The starting design is a 65-residue helical minibinder set against cytochrome c from Ketogulonicigenium vulgare.

Target: MFHGFLNAAGSKVAALSLVIFAAPLAAQDLQPLPFTKAQSIGGGANYQNLCAACHGAQLEGFAAPPLSGDTFGWLDRPASEYHAYLQATMPANAIGTLTDAQVSTIMAFMAEQNGMTPGDTPIPLTAAELEPFKFGQ

Starting binder: DRLSGVSPADKRHYVEQVEPMSPETKRNFVKNLERYAKRDPEIAEVLAVVEEVGLDGFVELLKAQ

Co-folded model of the target and the binder:
């Protein structure tokens, strides 16, 4: 029976394996970063006051690296990791002084300056609440 | 109402963010409003109100709603 050998061709486990391997590994776990216009505007004010002296008023870098463009590698990474990183290490001359709200709204500003679009859903204020999101969109 | 275009959530965010700001950070907030207003009619209306009553006055207007 030719159709029984298609069972062997259908048990061409390579084709079955192809299906099994392709679907699960392509899934994206993290959701686009939400933020509002008001959060980005407020974050920008805090950025200028707290960050711009080292990173540039236009995120272009100066004493510290750029925070925009192709060399800024955080936009496809977990938002919670960047929030924790900022809060633990920045500003370098005053570590431990940024509130959760300052960190999250500064992240909203940085995201918008990197070309992302505000919406109606606010950025969550804590690193734990940011776990479902990537820093980018 | 001149601020009817601003969502209730954003009215709350403006108040919560601006109230604790230093005078210097408030000046930077207004500069950011000016930058956004060039491309966003909603923010242009916010800026117009801020220019008329000041940033602190704007916050008080939002709190009265």
């Amino acid at each position: 029976m030719f159709h029984g050998f298609l069972n062997a061709a259908g048990s061409k486990v390579a084709a079955l394996s192809l299906v099994i391997f392709a679907a699960p590994l392509a899934a994206q776990d993290l959701q686009p970063l939400p933020f509002t216009k008001a959060q980005s505007i407020g974050g920008g004010a805090n950025y200028q006051n707290l960050c711009a002296a080292c990173h540039g008023a236009q995120l272009e870098g100066f004493a510290a690296p750029p925070l925009s463009g192709d060399t800024f590698g955080w936009l496809d990474r977990p938002a919670s990791e960047y929030h924790a990183y900022l809060q633990a290490t920045m500003p370098a001359n005053a570590i431990g002084t940024l509130t959760d709200a300052q960190v999250s709204t500064i992240m909203a500003f940085m995201a918008e300056q990197n070309g992302m679009t505000p919406g109606d859903t606010p950025i969550p204020l804590t690193a734990a609440e940011l776990e479902p999101f990537k820093f980018g969109q | 109402d001149r601020l009817s275009g601003v969502s209730p959530a954003d009215k709350r965010h403006y108040v919560e963010q601006v109230e604790p700001m230093s005078p210097e950070t408030k000046r930077n907030f207004v500069k950011n409003l000016e930058r956004y207003a060039k491309r966003d009619p909603e923010i242009a209306e916010v800026l117009a109100v801020v220019e008329e009553v000041g940033l602190d006055g704007f916050v008080e207007l939002l709190k009265a709603q």

The binder's second helix lies along the target helix running from Lys37 to Asn49, with binder Phe29, Leu33 and Tyr36 gathered around target Ile41. Its first helix meets target Thr36, Ala38 and Gln39, while binder Asp40 and Glu42 form salt bridges with target Lys37. All structures and binding effects here are model predictions, not experimental findings. Substitutions are always in the binder, and each candidate is built from and compared with the reference, the best design up to that point.

The first candidate combines N28L and I43V. Binder Asn28 touches target Ala45 and Gln48, and binder Ile43 touches target Lys37 and Ile41. Together, the substitutions push predicted binding upward. Leu28 keeps the old contacts and adds target Asn49, while Val43 keeps the same partners. Leucine may cover this stretch of helix better, though neither change is tested alone. Both carry forward into the new reference.

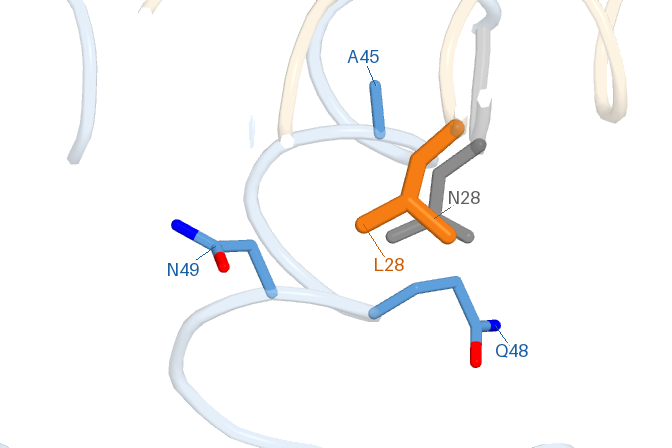
N28L beside target Ala45, Gln48 and Asn49, with the old side chain gray, the new one orange and target residues blue. Only one of the repeated predictions is pictured each time, with dashes for its possible hydrogen bonds; the text goes by what most predictions agree on, which may be fewer bonds.

Next come F29G and N32H. Binder Phe29 covers target Ile41, Gly42 and Ala45, and binder Asn32 hydrogen-bonds to the backbone of target Ile41. The pair is strongly unfavorable for predicted binding. No reliable pose emerges. A target glycine leaves room for a large ring, so removing Phe29's probably opens a hollow, though His32 may contribute.

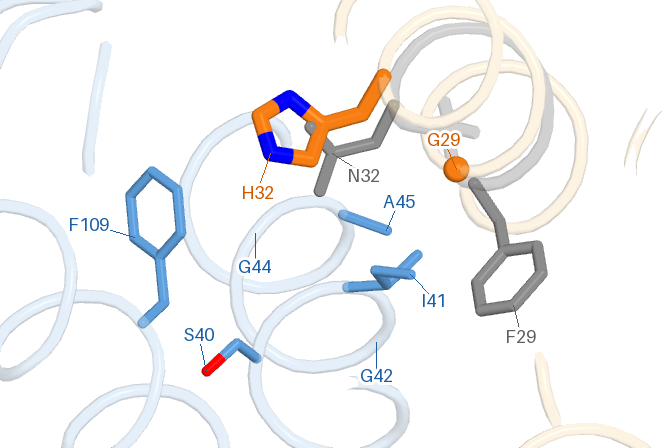
F29G and N32H, overlaid on the reference pose, near target Ile41, Gly42, Gly44 and Ala45.

R39Y and D40E alter binder Arg39, which has no steady target contact, and binder Asp40, which pairs with target Lys37. In simulations, this variant binds far less favorably than the reference. Its placement is uncertain. Glutamate keeps the charge, so its extra length or the new tyrosine may be responsible.

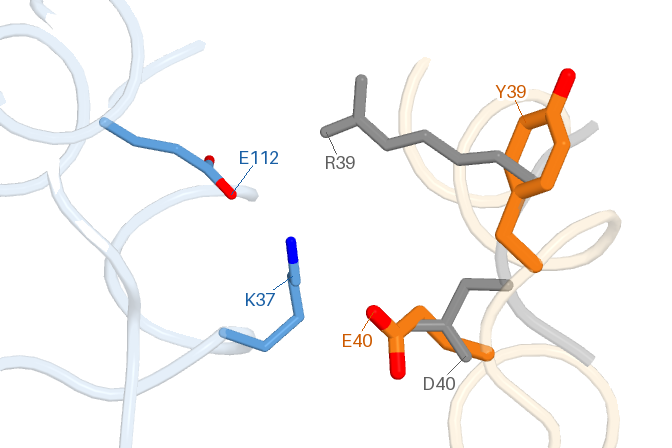
R39Y and D40E with target Lys37 and Glu112.

D10E is paired with F29A. Binder Asp10 hydrogen-bonds to target Thr36 and touches target Ala38, while binder Phe29 sits at the center of the interface. The predicted direction for binding is sharply downward. The model settles on no dependable arrangement. Alanine, like glycine, probably cannot fill the ring's space.

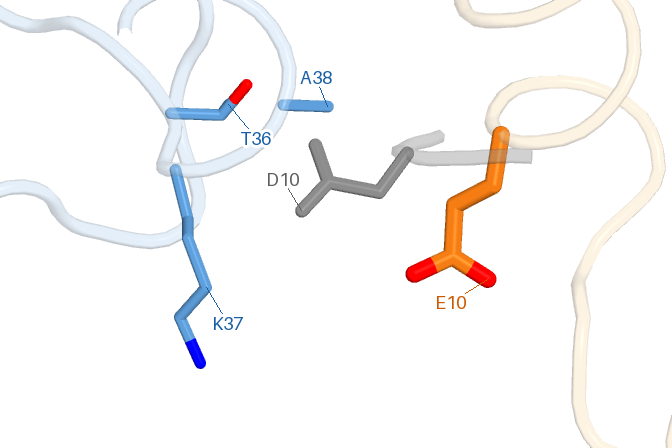
D10E, overlaid on the reference pose, by target Thr36, Lys37 and Ala38.

D10L and E42R replace the binder acids that engage target Thr36 and Lys37, respectively. The computed outcome is a large loss of binding, with no trustworthy pose. Leucine's side chain cannot hydrogen-bond and arginine brings positive charge toward a lysine, so either could be costly.

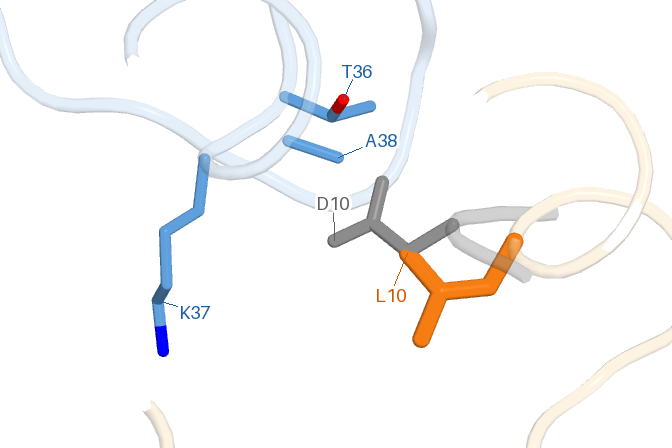
D10L, overlaid on the reference pose, by target Thr36, Lys37 and Ala38.

Q17K and L33F change binder Gln17, which hydrogen-bonds to the backbone of target Ala38, and binder Leu33, which rests against target Ile41. They drive predicted binding far down. Without a reliable pose, crowding by the ring and a poorly placed charge are only guesses.

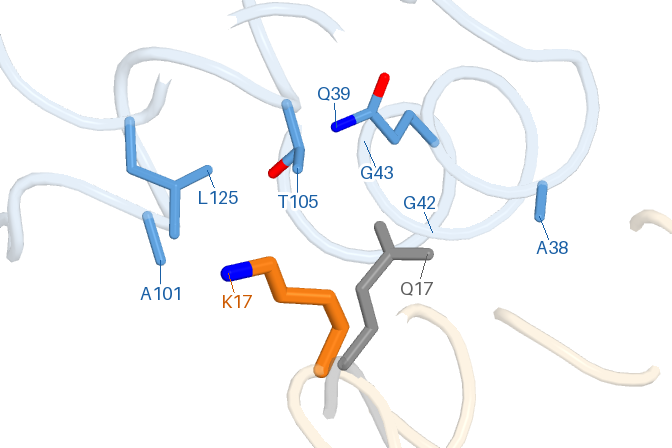
Q17K, overlaid on the reference pose, near target Ala38, Gln39, Gly42 and Thr105.

M21R and F29N replace binder Met21, a loop residue touching target Gly42, and its partner there, binder Phe29. This combination is very unfavorable for modelled binding, and the docking is unresolved. Both put polar groups where nonpolar ones covered the target helix, which probably suits it poorly.

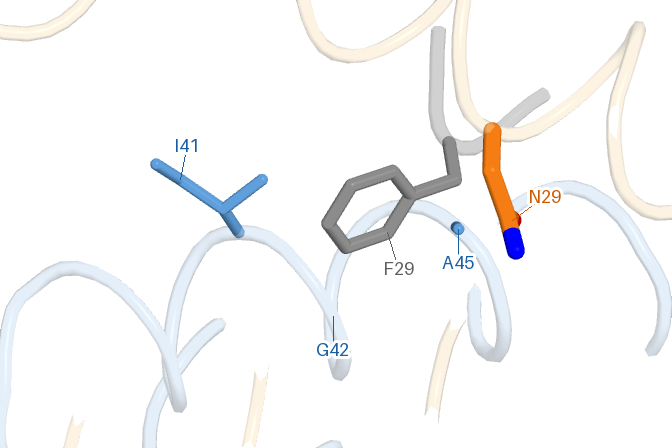
F29N with target Ile41, Gly42 and Ala45.

D10N and L28T revisit binder Asp10, by target Thr36 and Ala38, and binder Leu28, across target Ala45, Gln48 and Asn49. The simulated variant binds much less favorably than the reference. Asn10 keeps the hydrogen bond but leaves target Ala38, Thr28 no longer reaches target Asn49, and binder Glu42 loses its salt bridge. Lost charge and shorter reach may both matter.

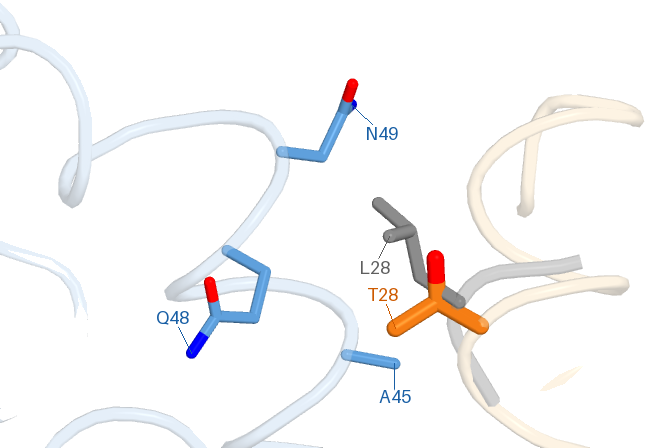
L28T with target Ala45, Gln48 and Asn49.

Y36I comes with D40Y. Binder Tyr36 touches target Ser40 and Ile41 and hydrogen-bonds to target Glu112, while binder Asp40 pairs with target Lys37. Predicted binding heads steeply downward, and no pose is convincing. Removing both the tyrosine hydroxyl and the acid plausibly unfastens this end of the interface.

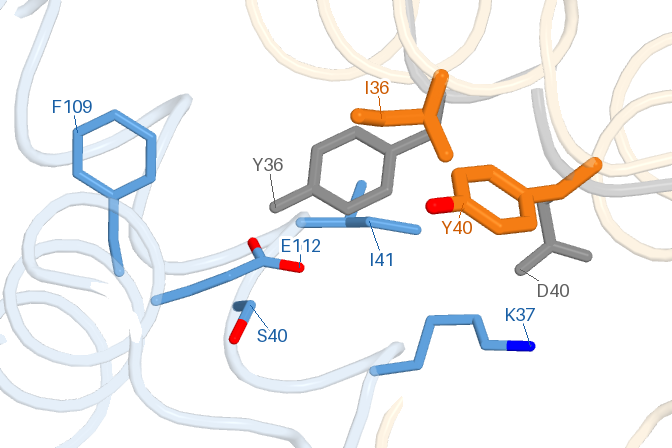
Y36I and D40Y, overlaid on the reference pose, near target Lys37, Ser40, Ile41 and Glu112.

Q17N and L28M shorten binder Gln17, which reaches the backbone of target Ala38, and swap the binder leucine lying over target Ala45, Gln48 and Asn49. The result is a large predicted loss of binding. Met28 keeps all of leucine's partners, but Asn17 only grazes the target. Insufficient reach at position 17 is the more visible explanation.

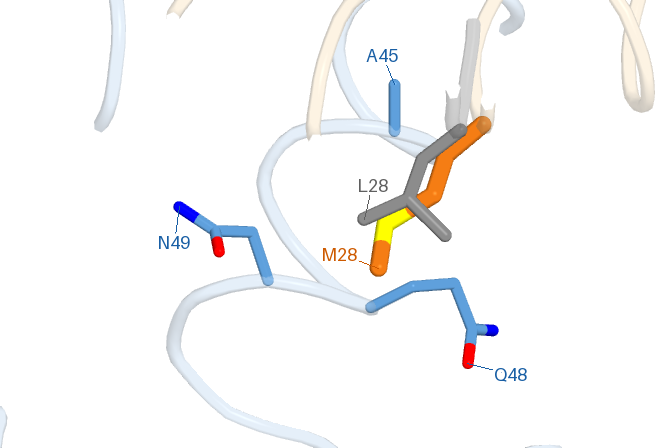
L28M with target Ala45, Gln48 and Asn49.

N32L and E42R replace binder Asn32, bonded to the backbone of target Ile41, and binder Glu42, paired with target Lys37. They push computed binding strongly downward. Leu32 settles against target Gly44, Arg42 finds no steady partner, and binder Asp40 loses some contact with target Lys37. The charge reversal is a likely cause, although a backbone hydrogen bond also goes.

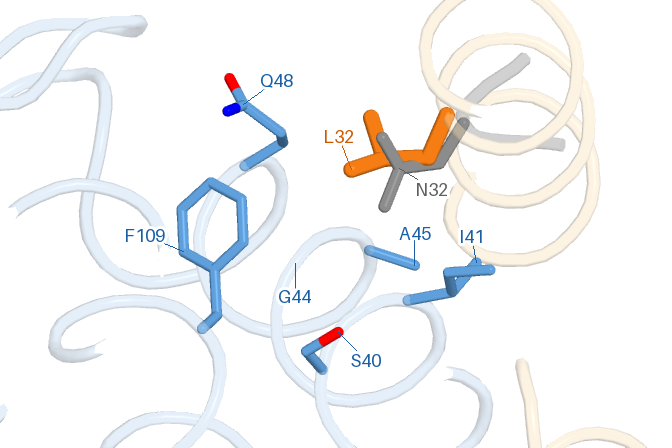
N32L near target Ile41, Gly44 and Phe109.

Q17F and L28R alter the binder's contacts with target Ala38 and with the target's Ala45 to Asn49 stretch, respectively. They are predicted to be highly unfavorable for binding. No firm pose is available to show whether the bulky ring or the new charge is the problem.

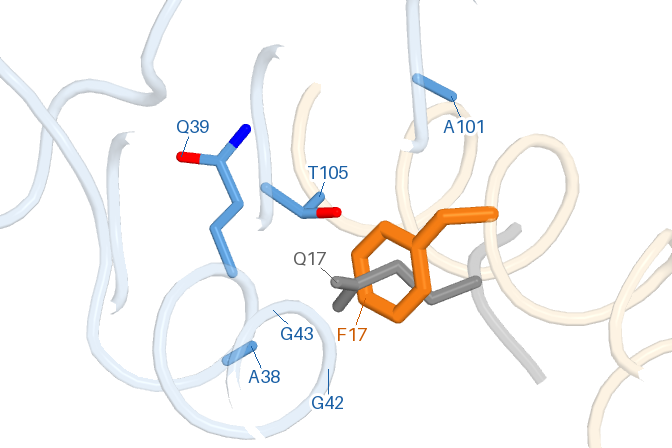
Q17F near target Ala38, Gln39, Gly42 and Thr105.

Y14F and L28E change binder Tyr14, which touches target Ala38 and Ile41, and binder Leu28, over target Ala45. In simulations the variant binds far less favorably than the reference and has no well-defined position. A charge against alanine seems the harsher change, but the missing hydroxyl cannot be excluded.

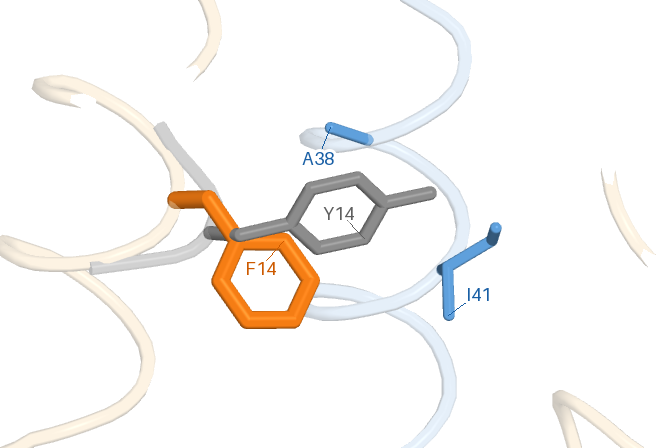
Y14F, overlaid on the reference pose, with target Ala38 and Ile41.

H13K and V43T replace binder His13, against target Gln39 and Pro122, and binder Val43, against target Lys37 and Ile41. Predicted binding moves in neither direction to any real extent. Lys13 keeps histidine's partners, while Thr43 only brushes valine's. These positions appear tolerant, unless opposing effects cancel. The reference stays.

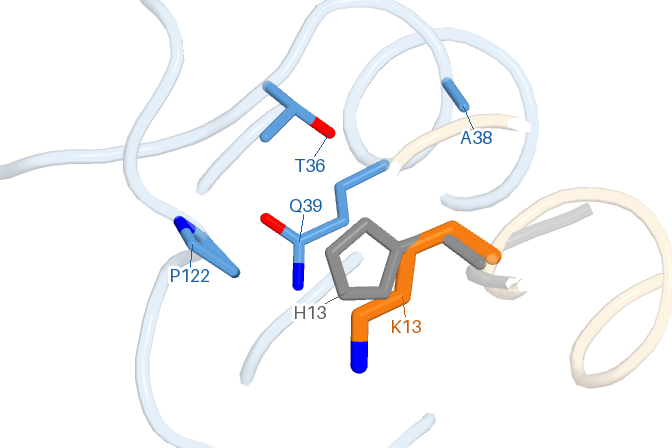
H13K with target Thr36, Ala38, Gln39 and Pro122.

R35K and D40G alter binder Arg35, which skims target Phe109 and Gln113, and binder Asp40, paired with target Lys37. The outcome is a large loss of modelled binding. Lys35 still skims target Gln113, but Gly40 makes no steady contact. The missing salt bridge is the likelier cause, though glycine may also loosen the loop.

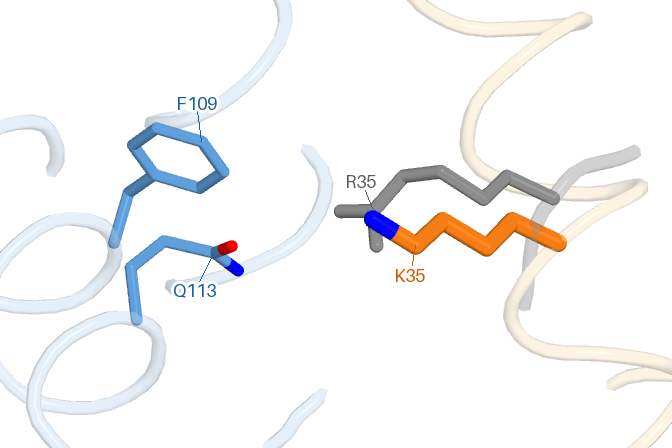
R35K with target Phe109 and Gln113.

D10E and N32L now appear together. Binder Asp10 engages target Thr36 and Ala38, and binder Asn32 bonds to the backbone of target Ile41. The pair pushes predicted binding upward and becomes the reference. Glu10 keeps the old contacts and adds hydrogen bonds to the backbone of target Lys37 and Ala38, probably through its longer reach. Leu32 meets target Gly44 and Phe109, a patch suited to a nonpolar side chain. Binder Arg35 gains a hydrogen bond to target Gln113, and binder Gln17 trades its backbone bond for contact with target Gln39 and Gly42. Neither substitution is isolated, but this result points to F29A and E42R as the main liabilities in their earlier pairings.

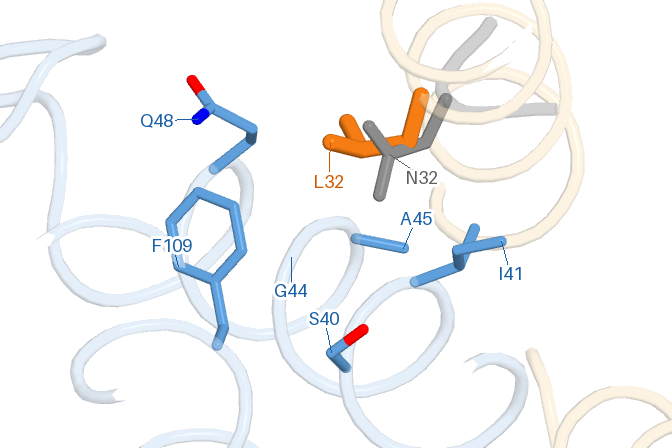
N32L among target Ile41, Gly44, Ala45 and Phe109.

This reference is the best design overall. It carries D10E, N28L, N32L and I43V, has a confidently modelled interface, and is predicted to bind far better than the start.

Final binder: DRLSGVSPAEKRHYVEQVEPMSPETKRLFVKLLERYAKRDPEVAEVLAVVEEVGLDGFVELLKAQ

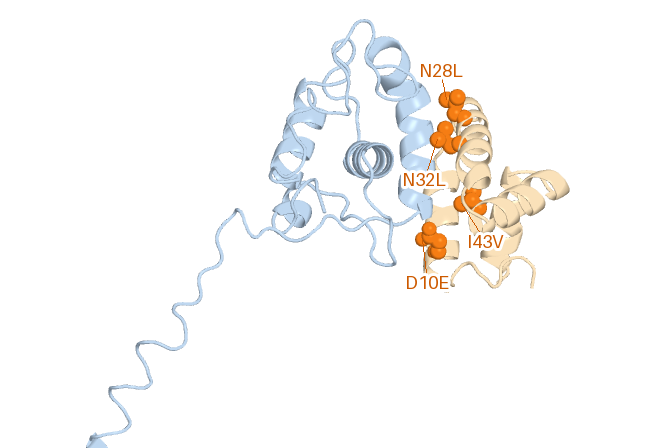
The final complex, with the target pale blue, the binder pale orange and side chains that differ from the start as orange spheres.

The predictions favor nonpolar cover over the target helix from Ile41 to Ala45: a large ring at binder position 29, leucines at 28, 32 and 33, and Met21 alongside. Around that center they favor polar anchors, with binder Glu10 at target Thr36 and the adjoining backbone, binder Asp40 and Glu42 at target Lys37, and binder Tyr36 at target Ser40 and Glu112. In the final model, binder Arg39 also pairs with target Glu112. Binder position 17 does best as glutamine among the residues tried, while 13 and 43 seem more forgiving.

Because every candidate changes two residues, the cautions are inferences. The predictions argue against shrinking binder Phe29, putting charged or short polar side chains at binder position 28, and removing or reversing the negative charge facing target Lys37.